User: What chemical problem does this site on the HTH arsR-type domain-containing protein from Cyanobacteriota pose for an antibody Fv?

Target: MDVLAEYFKVFSEPNRLAVLDALRDGPLNVTAVVEHTGLSQALVSKHLKLLTIAGVVQRRPQGSLVFYEVSDRAVFRLITQAEKLLLATRRQQLDALAASL

Starting Fv: VH: QVQLVQSGGGLVKPGGSLRLSCAASGFELDRYRISWIRQAPGKGLEWVSDIHGDDEDIEYADFVKGRLTISRDNVKNSMYLHMNSLRVEDTAVYYCARLLYPDAVWGQGTLVTVSA VL: EIVMTQSPGTLSLSPGETATLSCRASQMLRNNRFAWYQQRRGQAPRLLIYGASFRATDTPDRFRGSGSGTDFILTISRLEPEDFAVYYCQYSNETGITFGQGTKLEIK

The predicted pose of the binder on its target:
Amino acid sequence: MDVLAEYFKVFSEPNRLAVLDALRDGPLNVTAVVEHTGLSQALVSKHLKLLTIAGVVQRRPQGSLVFYEVSDRAVFRLITQAEKLLLATRRQQLDALAASL
Amino acid sequence: QVQLVQSGGGLVKPGGSLRLSCAASGFELDRYRISWIRQAPGKGLEWVSDIHGDDEDIEYADFVKGRLTISRDNVKNSMYLHMNSLRVEDTAVYYCARLLYPDAVWGQGTLVTVSA
Amino acid sequence: EIVMTQSPGTLSLSPGETATLSCRASQMLRNNRFAWYQQRRGQAPRLLIYGASFRATDTPDRFRGSGSGTDFILTISRLEPEDFAVYYCQYSNETGITFGQGTKLEIK
Repeated sequence: MDVLAEYFKVFSEPNRLAVLDALRDGPLNVTAVVEHTGLSQALVSKHLKLLTIAGVVQRRPQGSLVFYEVSDRAVFRLITQAEKLLLATRRQQLDALAASL
Repeated sequence: QVQLVQSGGGLVKPGGSLRLSCAASGFELDRYRISWIRQAPGKGLEWVSDIHGDDEDIEYADFVKGRLTISRDNVKNSMYLHMNSLRVEDTAVYYCARLLYPDAVWGQGTLVTVSA
Repeated sequence: EIVMTQSPGTLSLSPGETATLSCRASQMLRNNRFAWYQQRRGQAPRLLIYGASFRATDTPDRFRGSGSGTDFILTISRLEPEDFAVYYCQYSNETGITFGQGTKLEIK
């Protein structure tokens, strides 16, 4: 219970989701993630560290640079499913409102 | 340094089959989303298919309808487009591409001509 | 399904002028998934702008991307002869990749 809850908290910060989304199509170093997200380097580094601690992202040193990549692309399917559920809930709410008018 | 080099292509009759190849150098193909994109003569760019990660992360454009299939050989660091039941409207230059910015990489293009 | 419509279809200008190219999406897009490409005759496309407004490596600073949501603009100042090419907007998401139909920038 507690471990699962802590895992879901990883996804409850918009900037951290943006950092994760930047890695959708392959590995990036910190500079490239900064460019993809428009966030400061300090903030990007913080979120990459938090994603790494959570096991969602992993570090891959390559020469003097460190690249980050998702550990398992299933994380994006999880996010997509959550978006689908959110959309379905909103549609149901709109339908209920329309029926009450 | 970082390159995608294409091979295959050519002239084939309607209903025929062809395999296009895309070899990567300077990076590992299996770590990136890699795409096939086509361009009919005088027309715009049209996405065909992607592969990234393991084989579960394959996407196809609707017009493909199972006729074009993508695969990857990680040992050869190469990607393939298997083309079956080809039609005249499949005539195009086919590009493989790594579209991850800031450093997008395109292959040189391979012409496929489907003609009786 | 996302549809991206570019305008104008063809733009005729002279070197030194400023070009303004438009891309309109059928639904709201996330800026970090939007890009502009250049294709010169006989060549593969080349990335110009990513994340709606960031210049790719080797993109001259006369190229500027702007806009958000459903309306995106590429502005090319002080047109050089090599800038006369076809330009495509591009968007990617979990359902695939979409290109606009292109804008041809031709010399007057």

Expert: The site mixes opposite charges across helices, strands and a loop. The target's acidic D21, D25, E35 and E69 share it with basic R24, R60, R73 and R77, so a side chain attracted to one residue may be repelled by a neighbor. All structures and outcomes here are computed, and nothing is measured. Numbering runs sequentially along each chain, and each round is compared with the parent sequence, the best design so far.

User: What does VH Y101I/VL Y50W do?

Expert: VH Y101 rests against target H36 and hydrogen-bonds to it through its backbone, while framework residue VL Y50 touches and hydrogen-bonds to target E35. The pair is disfavored by the calculation. Isoleucine keeps the H36 contacts, but tryptophan loses the bond to E35. The missing hydroxyl may matter, though neither mutation is isolated.

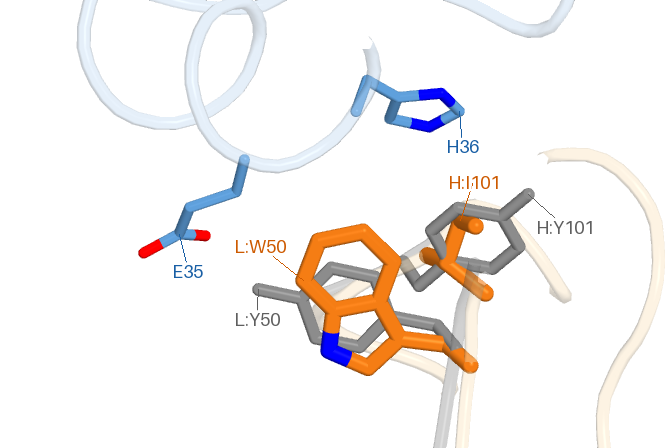
VH Y101I/VL Y50W beside target E35 and H36, with old side chains gray, new ones orange and target residues blue. Dashes in these pictures mark polar contacts in a single prediction; the text counts only contacts that most of the models share.

User: And VH Y32F/Y101H?

Expert: VH Y32, in CDR-H1, lies against target G26 and P27, and VH Y101 against target H36. The calculation disfavors this pair. Phenylalanine touches only P27, and histidine keeps just the backbone bond to H36. Looser packing at either position could be responsible.

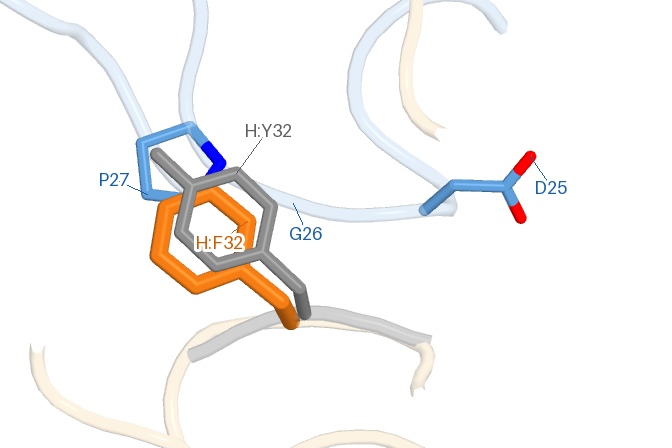
VH Y32F with target D25, G26 and P27.

User: What about VH R33Q?

Expert: This CDR-H1 arginine holds target D25 through a salt bridge, close packing and a hydrogen bond between backbones. Glutamine is strongly disfavored, and no reliable binding geometry emerges. A neutral amide cannot form the salt bridge, which suggests that this charge pair anchors the interface.

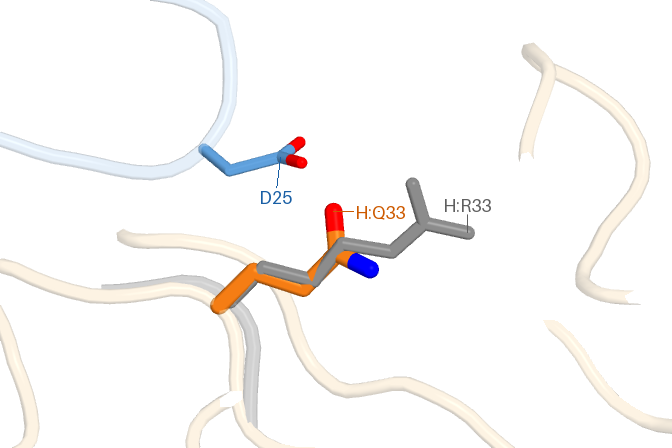
VH R33Q, overlaid on the parent pose, near target D25.

User: How does VH L100I fare?

Expert: VH L100, in CDR-H3, sits against target D25, G26 and L28. The calculation is essentially indifferent, so the parent sequence stays. Isoleucine, similarly sized and nonpolar, touches the same residues. Elsewhere VL E94 gains bonds to target R24 and T80, and VH Y32 loses target G26, with no net benefit.

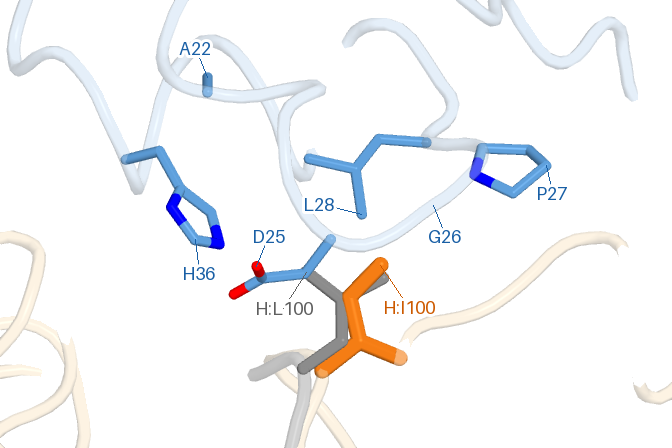
VH L100I with target A22, D25, G26, P27, L28 and H36.

User: What happens with VH Y101R?

Expert: The tyrosine, also in CDR-H3, has its packing and backbone bond with target H36. Arginine is disfavored by the calculation. It still touches H36 but loses the bond. A flexible, charged chain may fit here less well than the tyrosine ring.

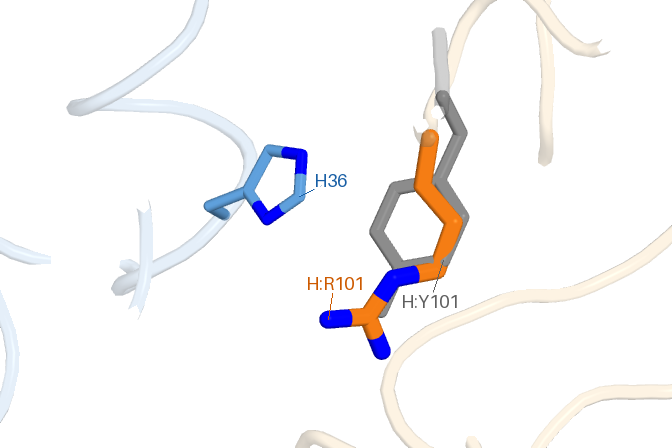
VH Y101R beside target H36.

User: And VH I34M/L100I?

Expert: VH I34, in CDR-H1, has no lasting target contact, and VH L100 meets target D25, G26 and L28. The calculation favors the pair, which becomes the parent sequence. Isoleucine keeps those contacts, and methionine stays off the target. VH R31 packs closer to target E69, while VH Y32 loses target G26 and VH Y101 loosens against target H36. Since L100I alone is neutral, methionine probably contributes, alone or with its partner, perhaps by adjusting loop support.

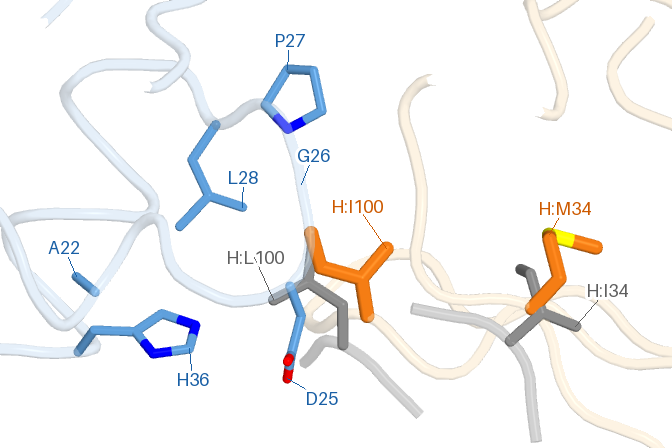
VH I34M/L100I with target A22, D25, G26, P27, L28 and H36.

User: What does VL R33I/F54W do?

Expert: VL R33, in CDR-L1, forms a salt bridge with target D25 while lying near the like-charged target R24. VL F54, in CDR-L2, leans on target E35. This combination is heavily disfavored, and the complex cannot be placed with confidence. Losing a positive charge beside the target's acids is a plausible cause, but so is the bulkier ring.

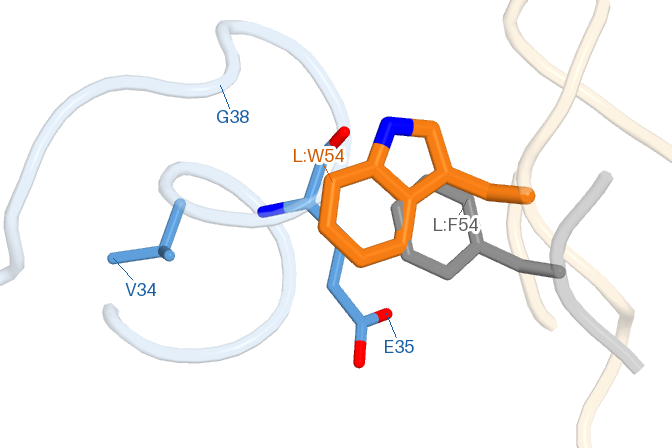
VL F54W with target V34, E35 and G38.

User: What about VL E94P?

Expert: In the parent sequence, this CDR-L3 glutamate only grazes target R24. Proline is favored by the calculation and carried forward. It settles against R24, while VL N32 gains a bond to the backbone of target H36 and VL R33 bridges to target D21. VH Y101 loses its backbone bond to H36. Proline restricts backbone motion, so it may hold the loop in a useful shape.

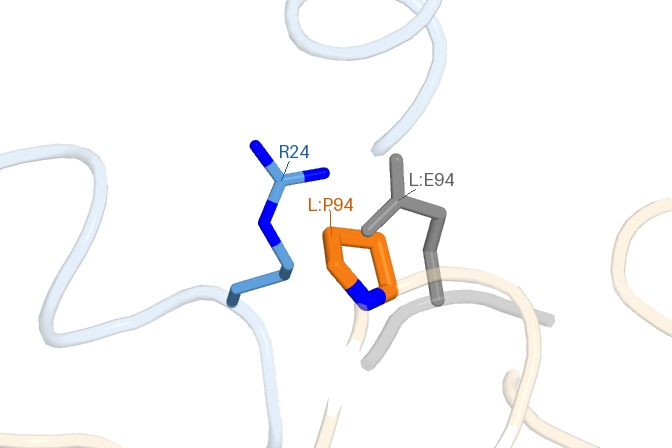
VL E94P beside target R24.

User: How about VH R31Q/H52Y?

Expert: VH R31, in CDR-H1, touches target P27 and R60 and forms a salt bridge with target E69. VH H52, in CDR-H2, fits against target D25 and R73, hydrogen-bonding to R73 and the backbone of target R24. The calculation strongly disfavors the pair and yields no dependable pose. The lost charge, crowding by tyrosine, or both could explain it.

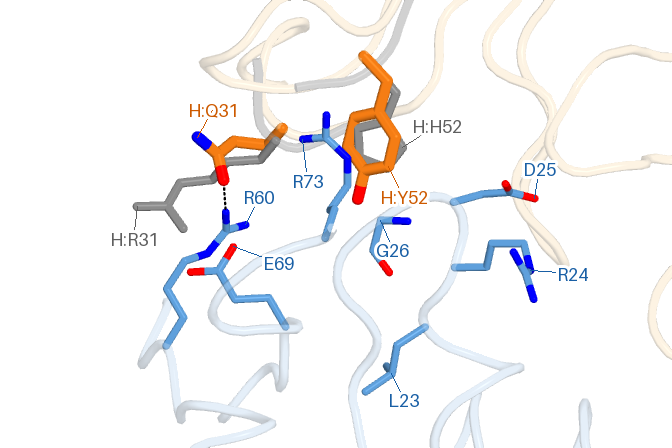
VH R31Q/H52Y with target L23, R24, D25, G26, R60, E69 and R73.

User: And VH H52D?

Expert: The histidine spans target R24, D25 and R73. Aspartate is disfavored by a wide margin. It makes a salt bridge with R73 but loses R24 and D25. A likely difficulty is placing a negative charge near D25, showing that a new salt bridge can cost more than it returns.

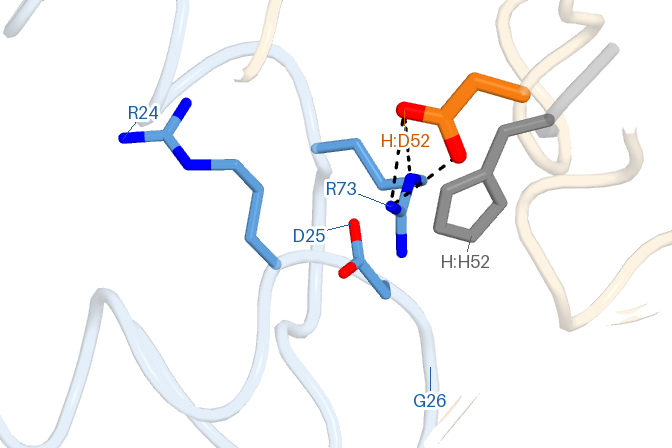
VH H52D with target R24, D25, G26 and R73.

User: What does VL N32M change?

Expert: This CDR-L1 asparagine nestles against target H36, hydrogen-bonding to both its backbone and side chain. The calculation disfavors methionine. It touches target E35 and H36 but forms neither bond, so nonpolar contact seems a poor substitute for the amide.

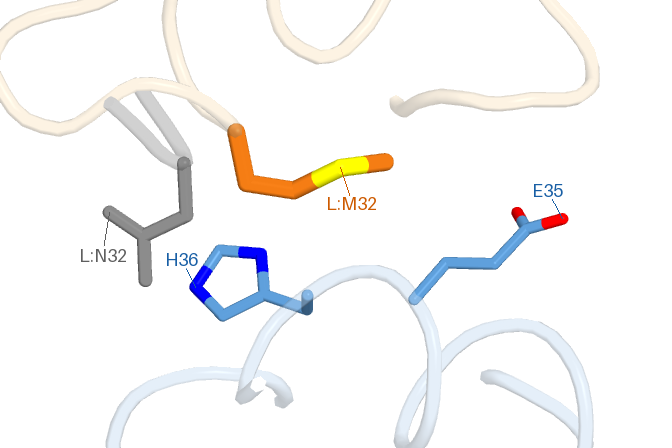
VL N32M with target E35 and H36.

User: And VH D57T?

Expert: VH D57, in CDR-H2, forms salt bridges with target R73 and R77. Threonine is disfavored. It scarcely reaches either arginine, and although VH D54 now touches R73, VH H52 loses target R24 and D25. The negative charge probably helps seat the whole loop.

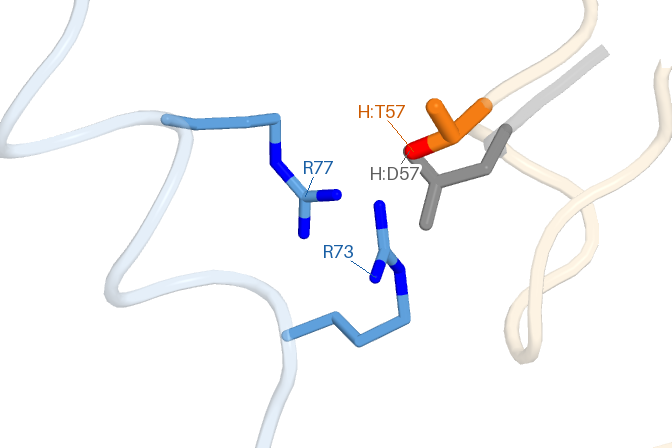
VH D57T with target R73 and R77.

User: What about VH R31N/Y101E?

Expert: VH R31 contacts target P27, R60 and E69, while VH Y101 now only brushes target L28. The pair is sharply disfavored by the calculation, leaving the pose uncertain. Asparagine cannot form the salt bridge to E69, and glutamate may bring negative charge near target E35. Their effects cannot be separated.

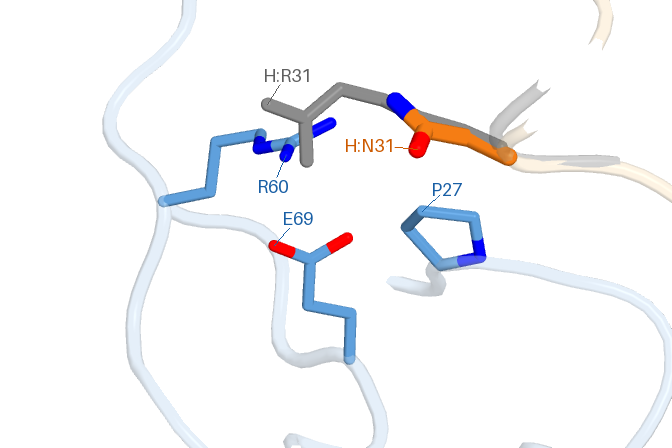
VH R31N with target P27, R60 and E69.

User: How does VH D30Y/P102N fare?

Expert: VH D30, in CDR-H1, makes no persistent target contact, and VH P102, in CDR-H3, just skims target A32. The calculation favors this pair, and both mutations join the parent sequence. Tyrosine stays off the target, and asparagine only grazes target L28 and A32. However, VH Y101 now lies against target L28 and E35 and bonds to the E35 backbone, while VH I100 leaves target G26 and L28. Removing proline may let CDR-H3 rearrange, though neither mutation can be credited alone.

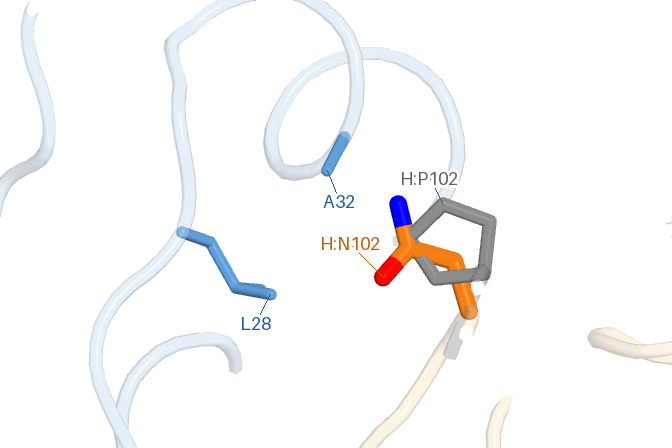
VH P102N with target L28 and A32.

User: And VH H52V/D57E?

Expert: VH H52 contacts target R24, D25 and R73, and VH D57 pairs with target R73 and R77. This variant is neither favored nor disfavored, so the parent sequence stands. Valine touches only R73, while glutamate keeps the salt bridges and adds packing against R73. Either that compensates, or histidine's hydrogen bonds are dispensable when its replacement is small and uncharged.

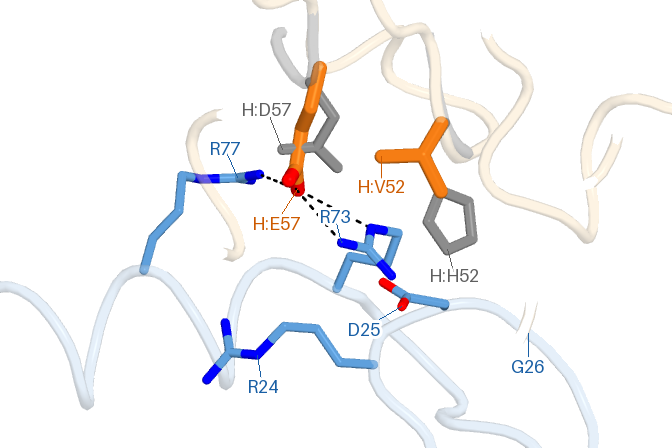
VH H52V/D57E with target R24, D25, G26, R73 and R77.

User: What does VH D57F/VL Y50W do?

Expert: VH D57 bridges to target R73 and R77, and VL Y50 hydrogen-bonds to target E35. The calculation disfavors this pair severely. Both new rings touch the same partners without those bonds. VL F54 also loses E35, and new CDR-H3 bonds to target A32 and E35 do not make up the difference. Losing the acid probably contributes, as with D57T, and tryptophan may add to the cost.

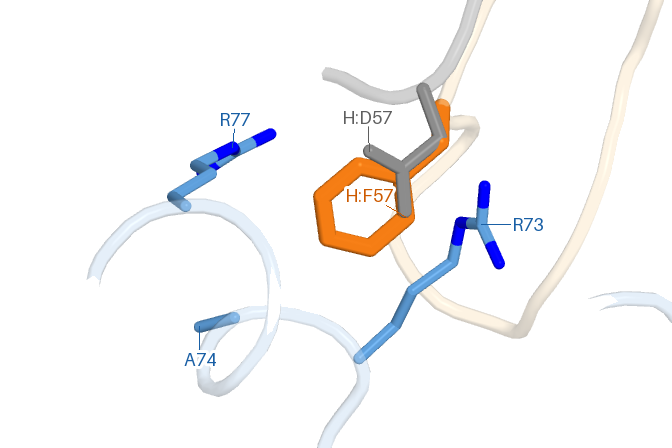
VH D57F with target R73, A74 and R77.

User: What about VH R31T/L99E?

Expert: VH R31 touches target P27 and pairs with target E69, close to the like-charged target R60. VH L99, at the base of CDR-H3, has only marginal contact with target D25. The pair is disfavored by the calculation. Threonine keeps P27 and hydrogen-bonds to R60 but gives up E69, while glutamate puts an acid near D25. Either could be costly.

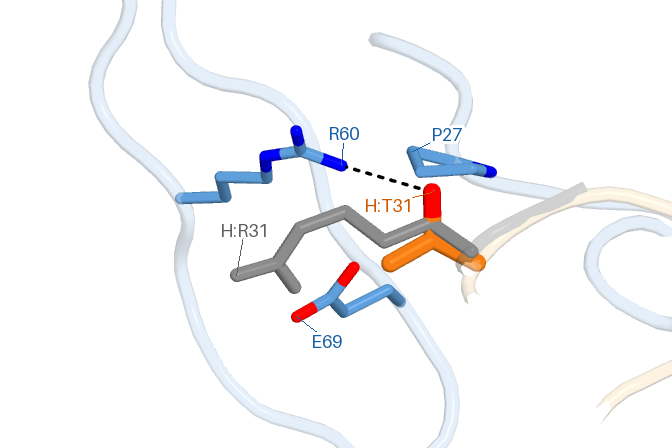
VH R31T with target P27, R60 and E69.

User: Which design is best overall?

Expert: It carries VH D30Y/I34M/L100I/P102N and VL E94P. The calculation strongly favors it over the start, and its predicted interface is confident.

Final Fv: VH: QVQLVQSGGGLVKPGGSLRLSCAASGFELYRYRMSWIRQAPGKGLEWVSDIHGDDEDIEYADFVKGRLTISRDNVKNSMYLHMNSLRVEDTAVYYCARLIYNDAVWGQGTLVTVSA VL: EIVMTQSPGTLSLSPGETATLSCRASQMLRNNRFAWYQQRRGQAPRLLIYGASFRATDTPDRFRGSGSGTDFILTISRLEPEDFAVYYCQYSNPTGITFGQGTKLEIK

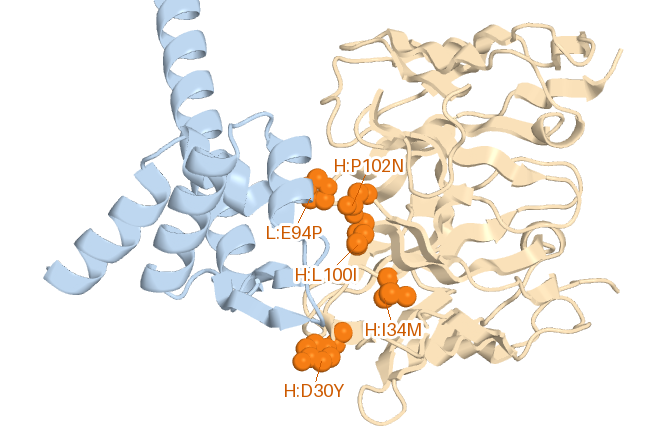
The final complex, with the target pale blue, the Fv pale orange and side chains that differ from the start as orange spheres.

User: What does this target want from a binder?

Expert: The predictions favor matching its charges locally. The clearest cases are arginine at VH 33 for target D25 and an acid at VH 57 for target R73 and R77, supported by VH E56. Arginines at VH 31, for target E69, and VL 33, which joins VL R30 at target D21, also look worth keeping, though they are only replaced in paired mutations.

Around target E35 and H36, the predictions favor side chains that both pack and hydrogen-bond: asparagine at VL 32, tyrosine at VH 101 and, less certainly, tyrosine at VL 50. Proline at VL 94 suits target R24, and leucine or isoleucine at VH 100 suits the target's D25 loop. VH 52 takes histidine, or valine alongside VH E57. The other gains come with mutations that have little target contact and may act through loop shape.

The predictions argue against adding acids near target D25, neutralizing the established salt bridges, and trading hydrogen bonds at target E35 and H36 for nonpolar bulk.